# Shaping a minibinder to a surface of tyrosines and carboxylates

A surface that mixes aromatic rings with acidic side chains poses a chemical problem: rings benefit from being covered, whereas carboxylates give up water at a cost unless they find polar partners. The target here, a DUF3601 domain-containing protein from a Gammaproteobacteria bacterium, presented such a site. Two neighbouring tyrosines lay on a strand that led into a proline-containing loop, with an acidic helical patch nearby.

Target sequence: MFNKRRNKPMTNRKLMSEYYKPDGGVAKIYQVVNNLDERDAYYSIVYKDKDGVRIGTEDFPYKSIHYVEDAAENWTLGIKQLLHS

Starting minibinder, 82 residues: SSPEEAYEVIEKMYISQKETGLHSKRNLKVQKRIFVRFFKERGLDKVALIVDSLFEDFINKRVTEESKRKLERIRELVKASQ

This is the structural model for those sequences.
């Protein structure tokens, strides 16, 4: 919290969207921006189970938000599966 | 997952949508389809209709006292289905 200071962060991420399953699992879509170079921005999905435990992460360099939302949607519909880690 | 668990997720989404409004229309349309289907598959068609209507409130950014009453009605019907 107090670490929001004049130093630039190495990466920043902004929550863009959340896709929920009826059991409480969630796919959280983030835009990740590296070190003020917005051309290096990419989307990432963090998957959590109903208890809030991270069960996966997936990075989508050079993919549109539309592509990434398709992936999150497919996961919530059960079309896309994740491996346990 | 159970109807009670699904209700709890919808309640969470209601609070989030009321306070932040972050969810895109695309996201909310997908969420609506998933939850409406969930309740229909379990024979809770009346719940599914109210869920549909509540998500339309989310999509149209019209979260009002009527939306809260819809949420409360969903809870009552889910409890009654035990």

All structures and effects on binding described here came from computation, and none from experiment. Each mutant was built on, and compared with, the best design so far, called the template. Residues belong to the binder unless assigned to the target.

In the starting model, helix 2 supplied much of the interface. R26 and R33 paired with the target's acidic patch, N27 and Q31 hydrogen-bonded to its strand, and I34, F35 and F38 gathered around target P22. From helix 1, V9, K12 and M13 rested against target Y20.

## Mutant 1: E5R and V30P

E5R with V30P was likely a wash for predicted binding. In helix 1, E5 had formed a salt bridge with target K50; arginine instead hydrogen-bonded to the backbone of target D23 and K50. In helix 2, proline kept valine's contact with target E73 but lost target Y19, and R26 lost its salt bridge to target E73. Gains and losses may have cancelled. The starting design remained the template.

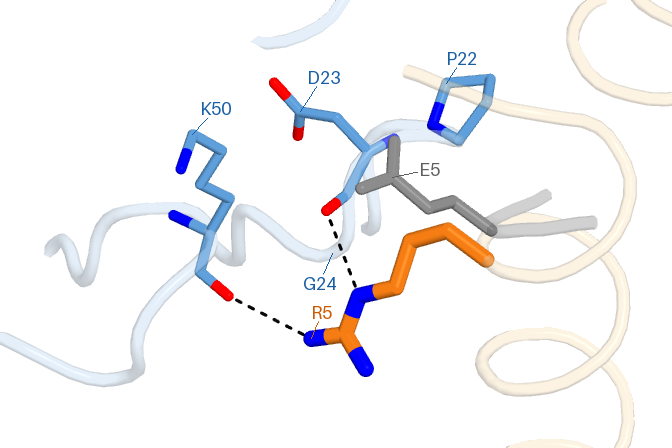
E5R near target P22, D23, G24 and K50, with the old side chain in gray, the new one in orange and target residues in blue. Each close-up shows one of several predicted models, with close polar atoms joined by dashes; some don't hold up in repeat predictions, and the text doesn't count them.

## Mutant 2: S24A and Q31E

The takeaway for S24A with Q31E was that predicted binding deteriorated. S24, in the loop before helix 2, had only grazed target E69, while Q31 had lain against target Y19 and Y20 and hydrogen-bonded to the latter's backbone. The mutant could not be placed reliably on the target, so no new contacts showed whether the lost hydroxyl or the added charge mattered. The pair was discarded.

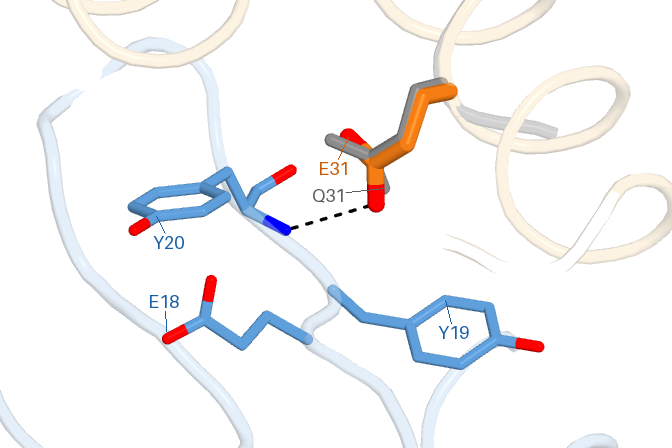
Q31E beside target E18, Y19 and Y20.

## Mutant 3: Q31E and K46E

Q31E with K46E seemed to enhance predicted affinity. Glutamate, nearly identical to glutamine in shape, preserved both tyrosine contacts and the backbone hydrogen bond. Position 46, in helix 3, made no lasting contact with the target in either form, while loop residue H23 gained a hydrogen bond to target E18.

Because Q31E also appeared in mutant 2, the contrast pointed to its partners: S24A may have hurt, K46E may have helped, or both. Q31E and K46E entered the template.

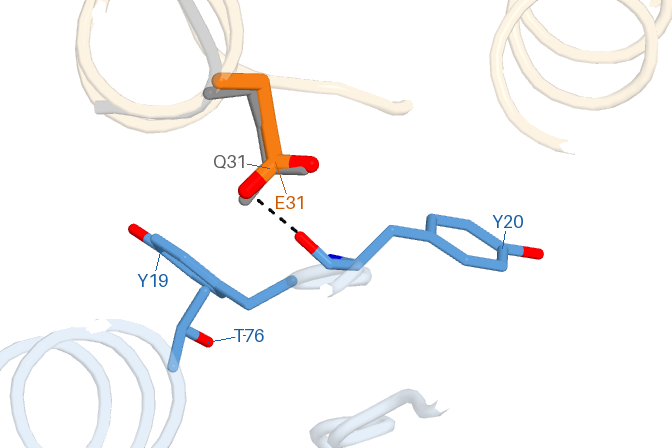
Q31E with target Y19, Y20 and T76.

## Mutant 4: S16A and R26K

S16A with R26K was likely a large setback for modelled binding. R26 had leaned on target E69 and formed salt bridges with target D70 and E73, but lysine merely brushed the patch. Alanine also removed a faint contact between S16, in helix 1, and target E18, and I34 lost touch with target T76.

Arginine's broad guanidinium group can span neighbouring carboxylates more readily than lysine's single amine. That plausibly explained the lost bridges, although their share of the decline was not isolated. Neither mutation was kept.

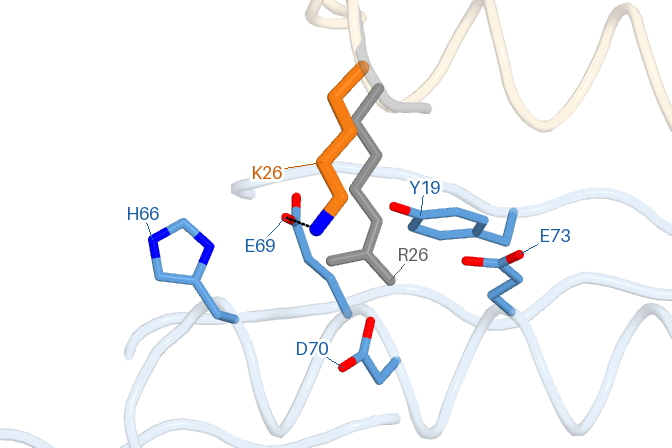
R26K among target Y19, H66, E69, D70 and E73.

## Mutant 5: E31R

For E31R, the takeaway was that computed binding deteriorated sharply. Glutamate had fitted against target Y19 and Y20 and hydrogen-bonded to the strand backbone; with arginine, no dependable complex emerged. This single mutation suggested that a long, positive side chain suited the position poorly, despite the acidic patch nearby. The template retained E31.

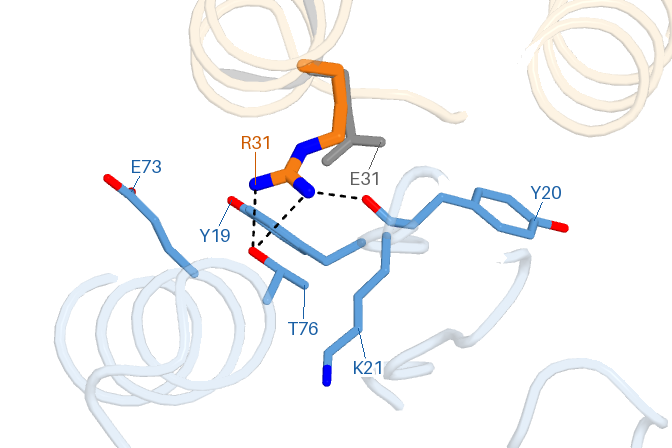
E31R with target Y19, Y20, K21, E73 and T76.

## Mutant 6: V30K and F38Y

V30K with F38Y seemed to diminish predicted affinity greatly. In helix 2, V30 had touched target Y19 and E73, and F38 had rested on target P22. Both mutations put polar groups where nonpolar side chains had made contact, perhaps at a cost in desolvation. The mutant's placement was too uncertain to test that idea, and it was set aside.

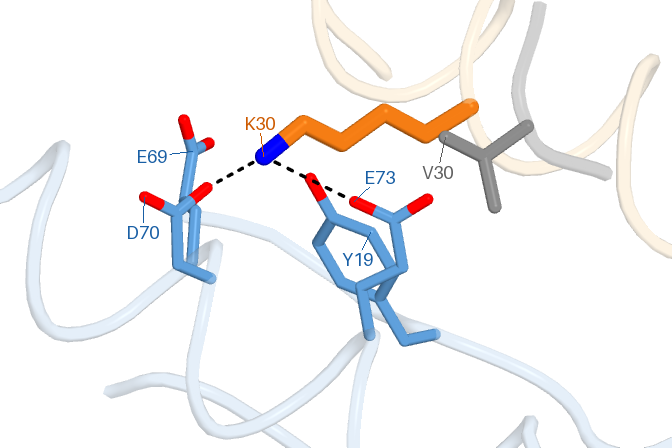
V30K near target Y19, E69, D70 and E73.

## Mutant 7: R26K and N27F

R26K with N27F was likely a severe setback for predicted binding, and no credible bound arrangement was found. N27 had hydrogen-bonded to target S17 and the backbone of target E18, bonds that a phenyl ring cannot make. R26K, which altered the partner of target D70 and E73, had already accompanied a large decline, so the effect of N27F could not be separated. The template stood.

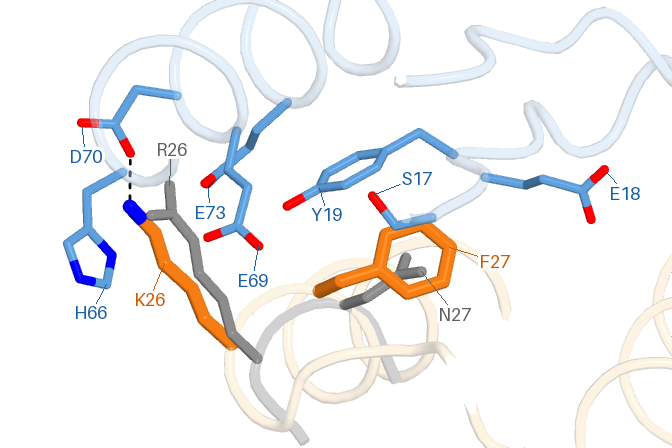
R26K and N27F with target S17, E18, Y19, E69, D70 and E73.

## Mutant 8: N27R and E31L

The takeaway for N27R with E31L was a steep deterioration in expected binding. Both original side chains had hydrogen-bonded to the target strand. Arginine is much longer than asparagine, and leucine has no polar group, so both attachments may have been disrupted. No reliable complex was available to confirm this, and neither mutation advanced.

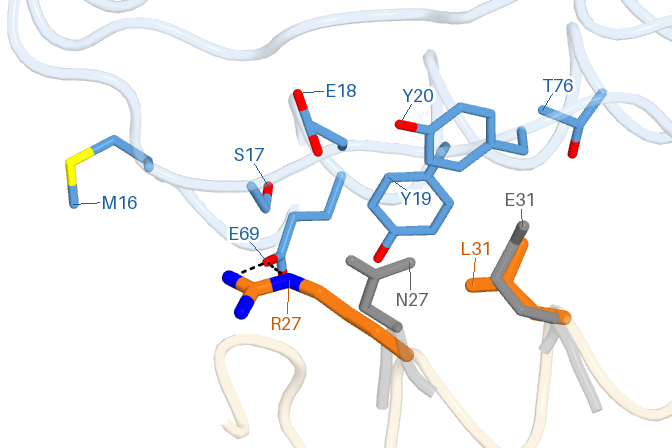
N27R and E31L along the target strand from M16 to Y20.

## Mutant 9: V30T and R33K

V30T with R33K seemed to diminish modelled affinity. Threonine, branched like valine, maintained the contacts with target Y19 and E73. One helical turn away, lysine failed to reproduce the salt bridge from R33 to target E73, and H23 lost its hydrogen bond to target E18. Lysine's shorter reach was a plausible cause, though threonine's polarity could have contributed. The pair was dropped.

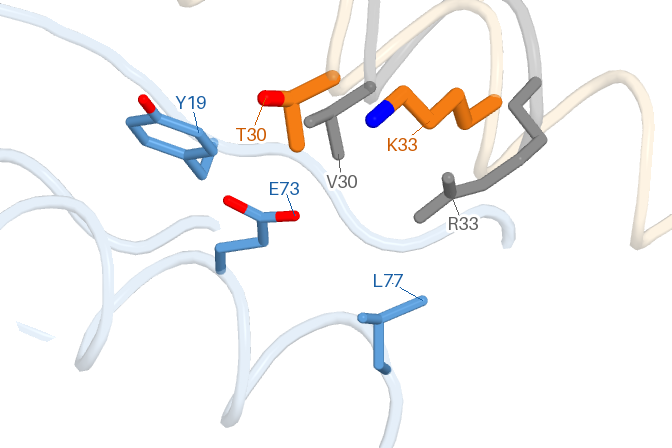
V30T and R33K beside target Y19, E73 and L77.

## Mutant 10: H23F and R26Q

H23F with R26Q was likely a major setback for computed binding. Phenylalanine could not supply histidine's hydrogen bond to target E18, and neutral glutamine could not supply arginine's salt bridges to target D70 and E73. Without a trustworthy model of the complex, the decline could not be assigned to either change. The template was unchanged.

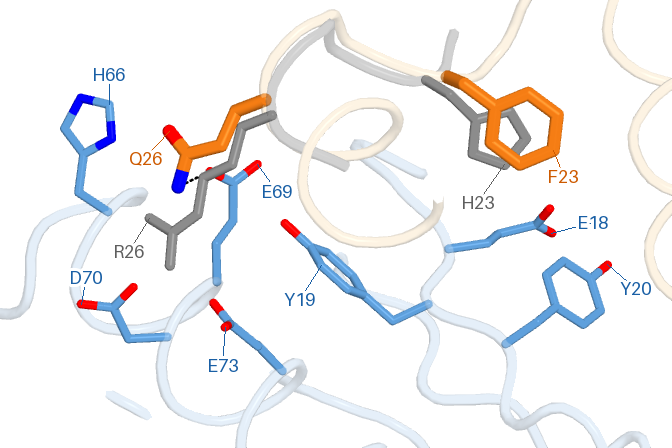
H23F and R26Q with target E18, Y19, Y20, E69, D70 and E73.

## Mutant 11: E31W

For E31W, the takeaway was that predicted binding deteriorated greatly. An indole ring can stack with tyrosine, but putting one in place of the glutamate beside target Y19 and Y20 left the binder without a well-defined position. Together with E31R, this suggested limited room at position 31. Glutamate again stayed.

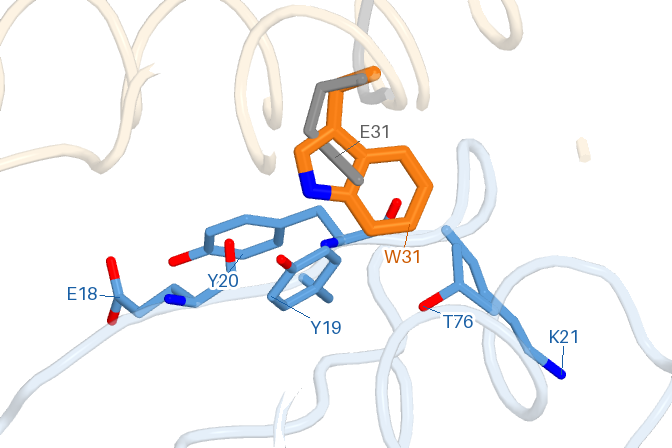
E31W laid onto the earlier design's pose, with target E18, Y19, Y20, K21 and T76.

## Mutant 12: L22I and E31T

L22I with E31T seemed to leave predicted affinity intact. In the loop, isoleucine touched target L15 as leucine had. Threonine gave up glutamate's contacts with the strand, and H23 lost its hydrogen bond to target E18, but K12 settled against target Y20 and F35 against target K21. Position 31 apparently tolerated a small side chain better than a large one. With no clear gain, neither mutation was adopted.

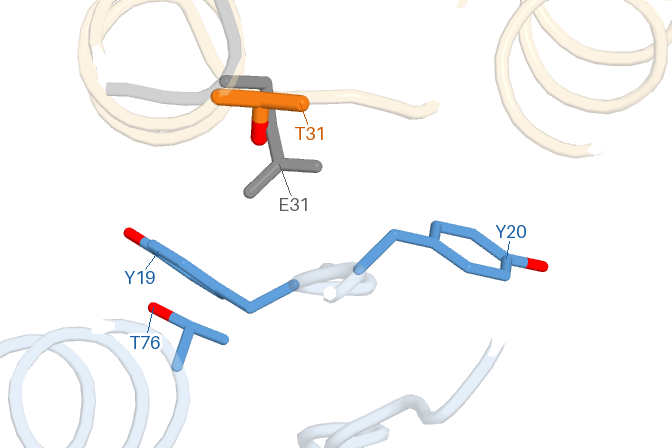
E31T near target Y19, Y20 and T76.

## Mutant 13: E8K

E8K was likely an improvement in predicted binding. Neither glutamate nor lysine at this helix 1 position held a steady contact with the target, although K12, one turn along, gained contact with target Y20. The charge reversal may have made the binder more complementary to an acidic site at long range, but direct contacts did not establish the cause. E8K joined Q31E and K46E in the template.

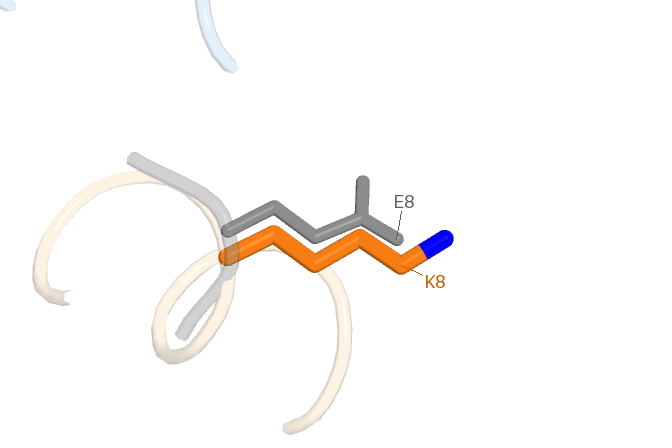
E8K, with no target residue close enough to be drawn.

## Mutant 14: R26H and E31I

The takeaway for R26H with E31I was that modelled binding deteriorated. In this template, R26 had formed salt bridges with target E69, D70 and E73; histidine reached only the last, through a hydrogen bond and packing. Isoleucine lacked glutamate's backbone hydrogen bond and lay against target K21 and P22 instead of the tyrosines.

The binder shifted, gaining a hydrogen bond from S16 to target E18 but losing the salt bridge from E5 to target K50, among other changes. The new contacts apparently did not repay the losses, and the mutant was not retained.

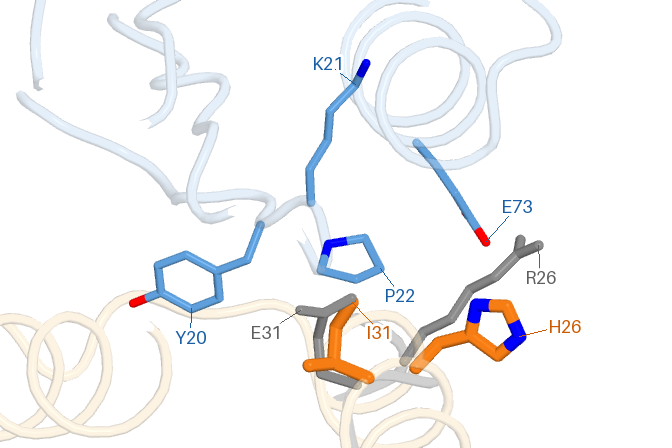
R26H and E31I with target Y20, K21, P22 and E73, the old binder laid onto the new pose.

## Mutant 15: H23I and F38L

H23I with F38L seemed to enhance predicted affinity greatly. H23 had hydrogen-bonded to target E18, whereas isoleucine lay against target Y20, a natural partner for a nonpolar side chain. In helix 2, the smaller leucine relinquished phenylalanine's contact with target P22.

The binder moved on the target. V9 now rested along target P22, D23 and G24, while S1, E5 and A6 lost their respective contacts with target D23, K50 and P22. Covering the tyrosine and trimming bulk near the proline may have allowed a better overall fit, but neither mutation was tested alone. Both entered the template.

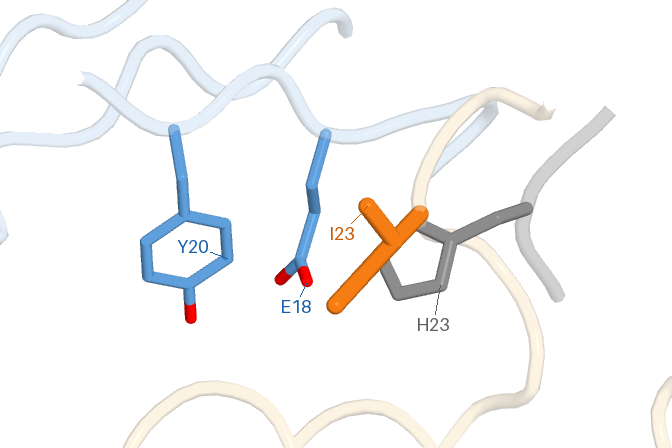
H23I beside target E18 and Y20.

## Mutant 16: M13L and R26Q

M13L with R26Q was likely a wash for computed binding. Leucine preserved methionine's contact from helix 1 to target Y20. Glutamine exchanged arginine's network with target Y19, E69, D70 and E73 for a hydrogen bond to target E73, and S16 gained a hydrogen bond to target Y20.

The contacts did not fully explain why this cost so little. The repositioned binder may have depended less on its salt bridges, or M13L may have compensated. The template was kept.

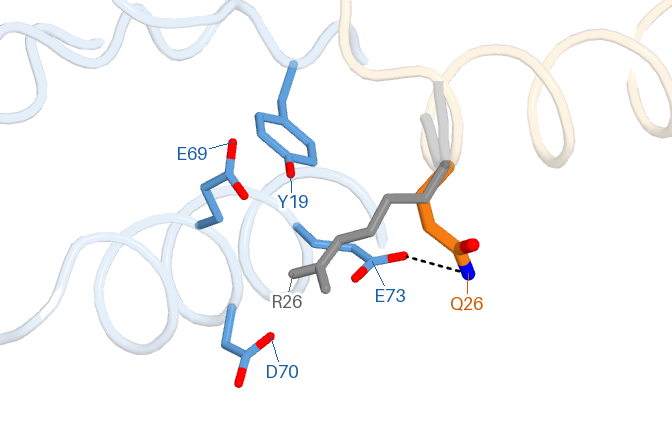
R26Q among target Y19, E69, D70 and E73.

## The final design: E8K, H23I, Q31E, F38L and K46E

Mutant 15 was the best design overall. It was predicted to bind far better than the starting minibinder, and its interface was modelled with confidence.

Final sequence: SSPEEAYKVIEKMYISQKETGLISKRNLKVEKRIFVRLFKERGLDEVALIVDSLFEDFINKRVTEESKRKLERIRELVKASQ

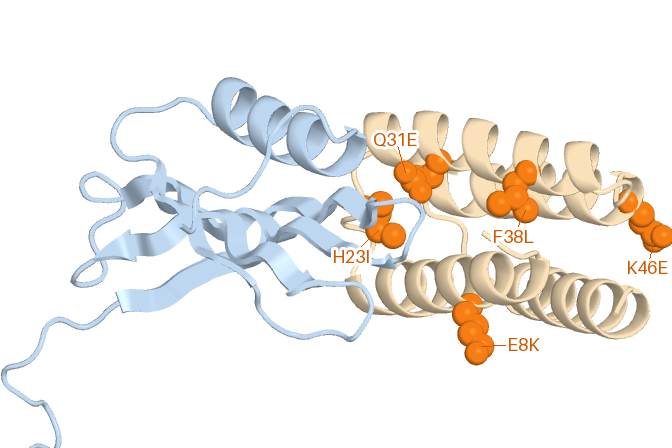
The whole final complex, with the target in pale blue, the binder in pale orange and side chains that differ from the start as orange spheres.

The predictions favored a binder that covered the target's rings with mostly nonpolar groups: M13, I23 and the long side chain of K12 on target Y20, and V9, I34 and F35 on target P22. Hydrogen bonds aligned this packing with the strand. The backbones of L22 and S24 paired with that of target E18, while the small polar residues S16, S24 and N27 bonded to target E18, Y19 and the Y20 backbone, respectively.

At the acidic patch, arginine at position 26 made the richest contacts, although glutamine was tolerated alongside M13L in the final arrangement. Away from direct contact, lysine was preferred to glutamate at position 8. Position 31 accepted modest side chains such as glutamate or threonine, and arginine and tryptophan there were the clearest things to avoid. Less directly, paired mutations argued against bulky replacements for N27 and against assuming that lysine could stand in for arginine at positions 26 and 33.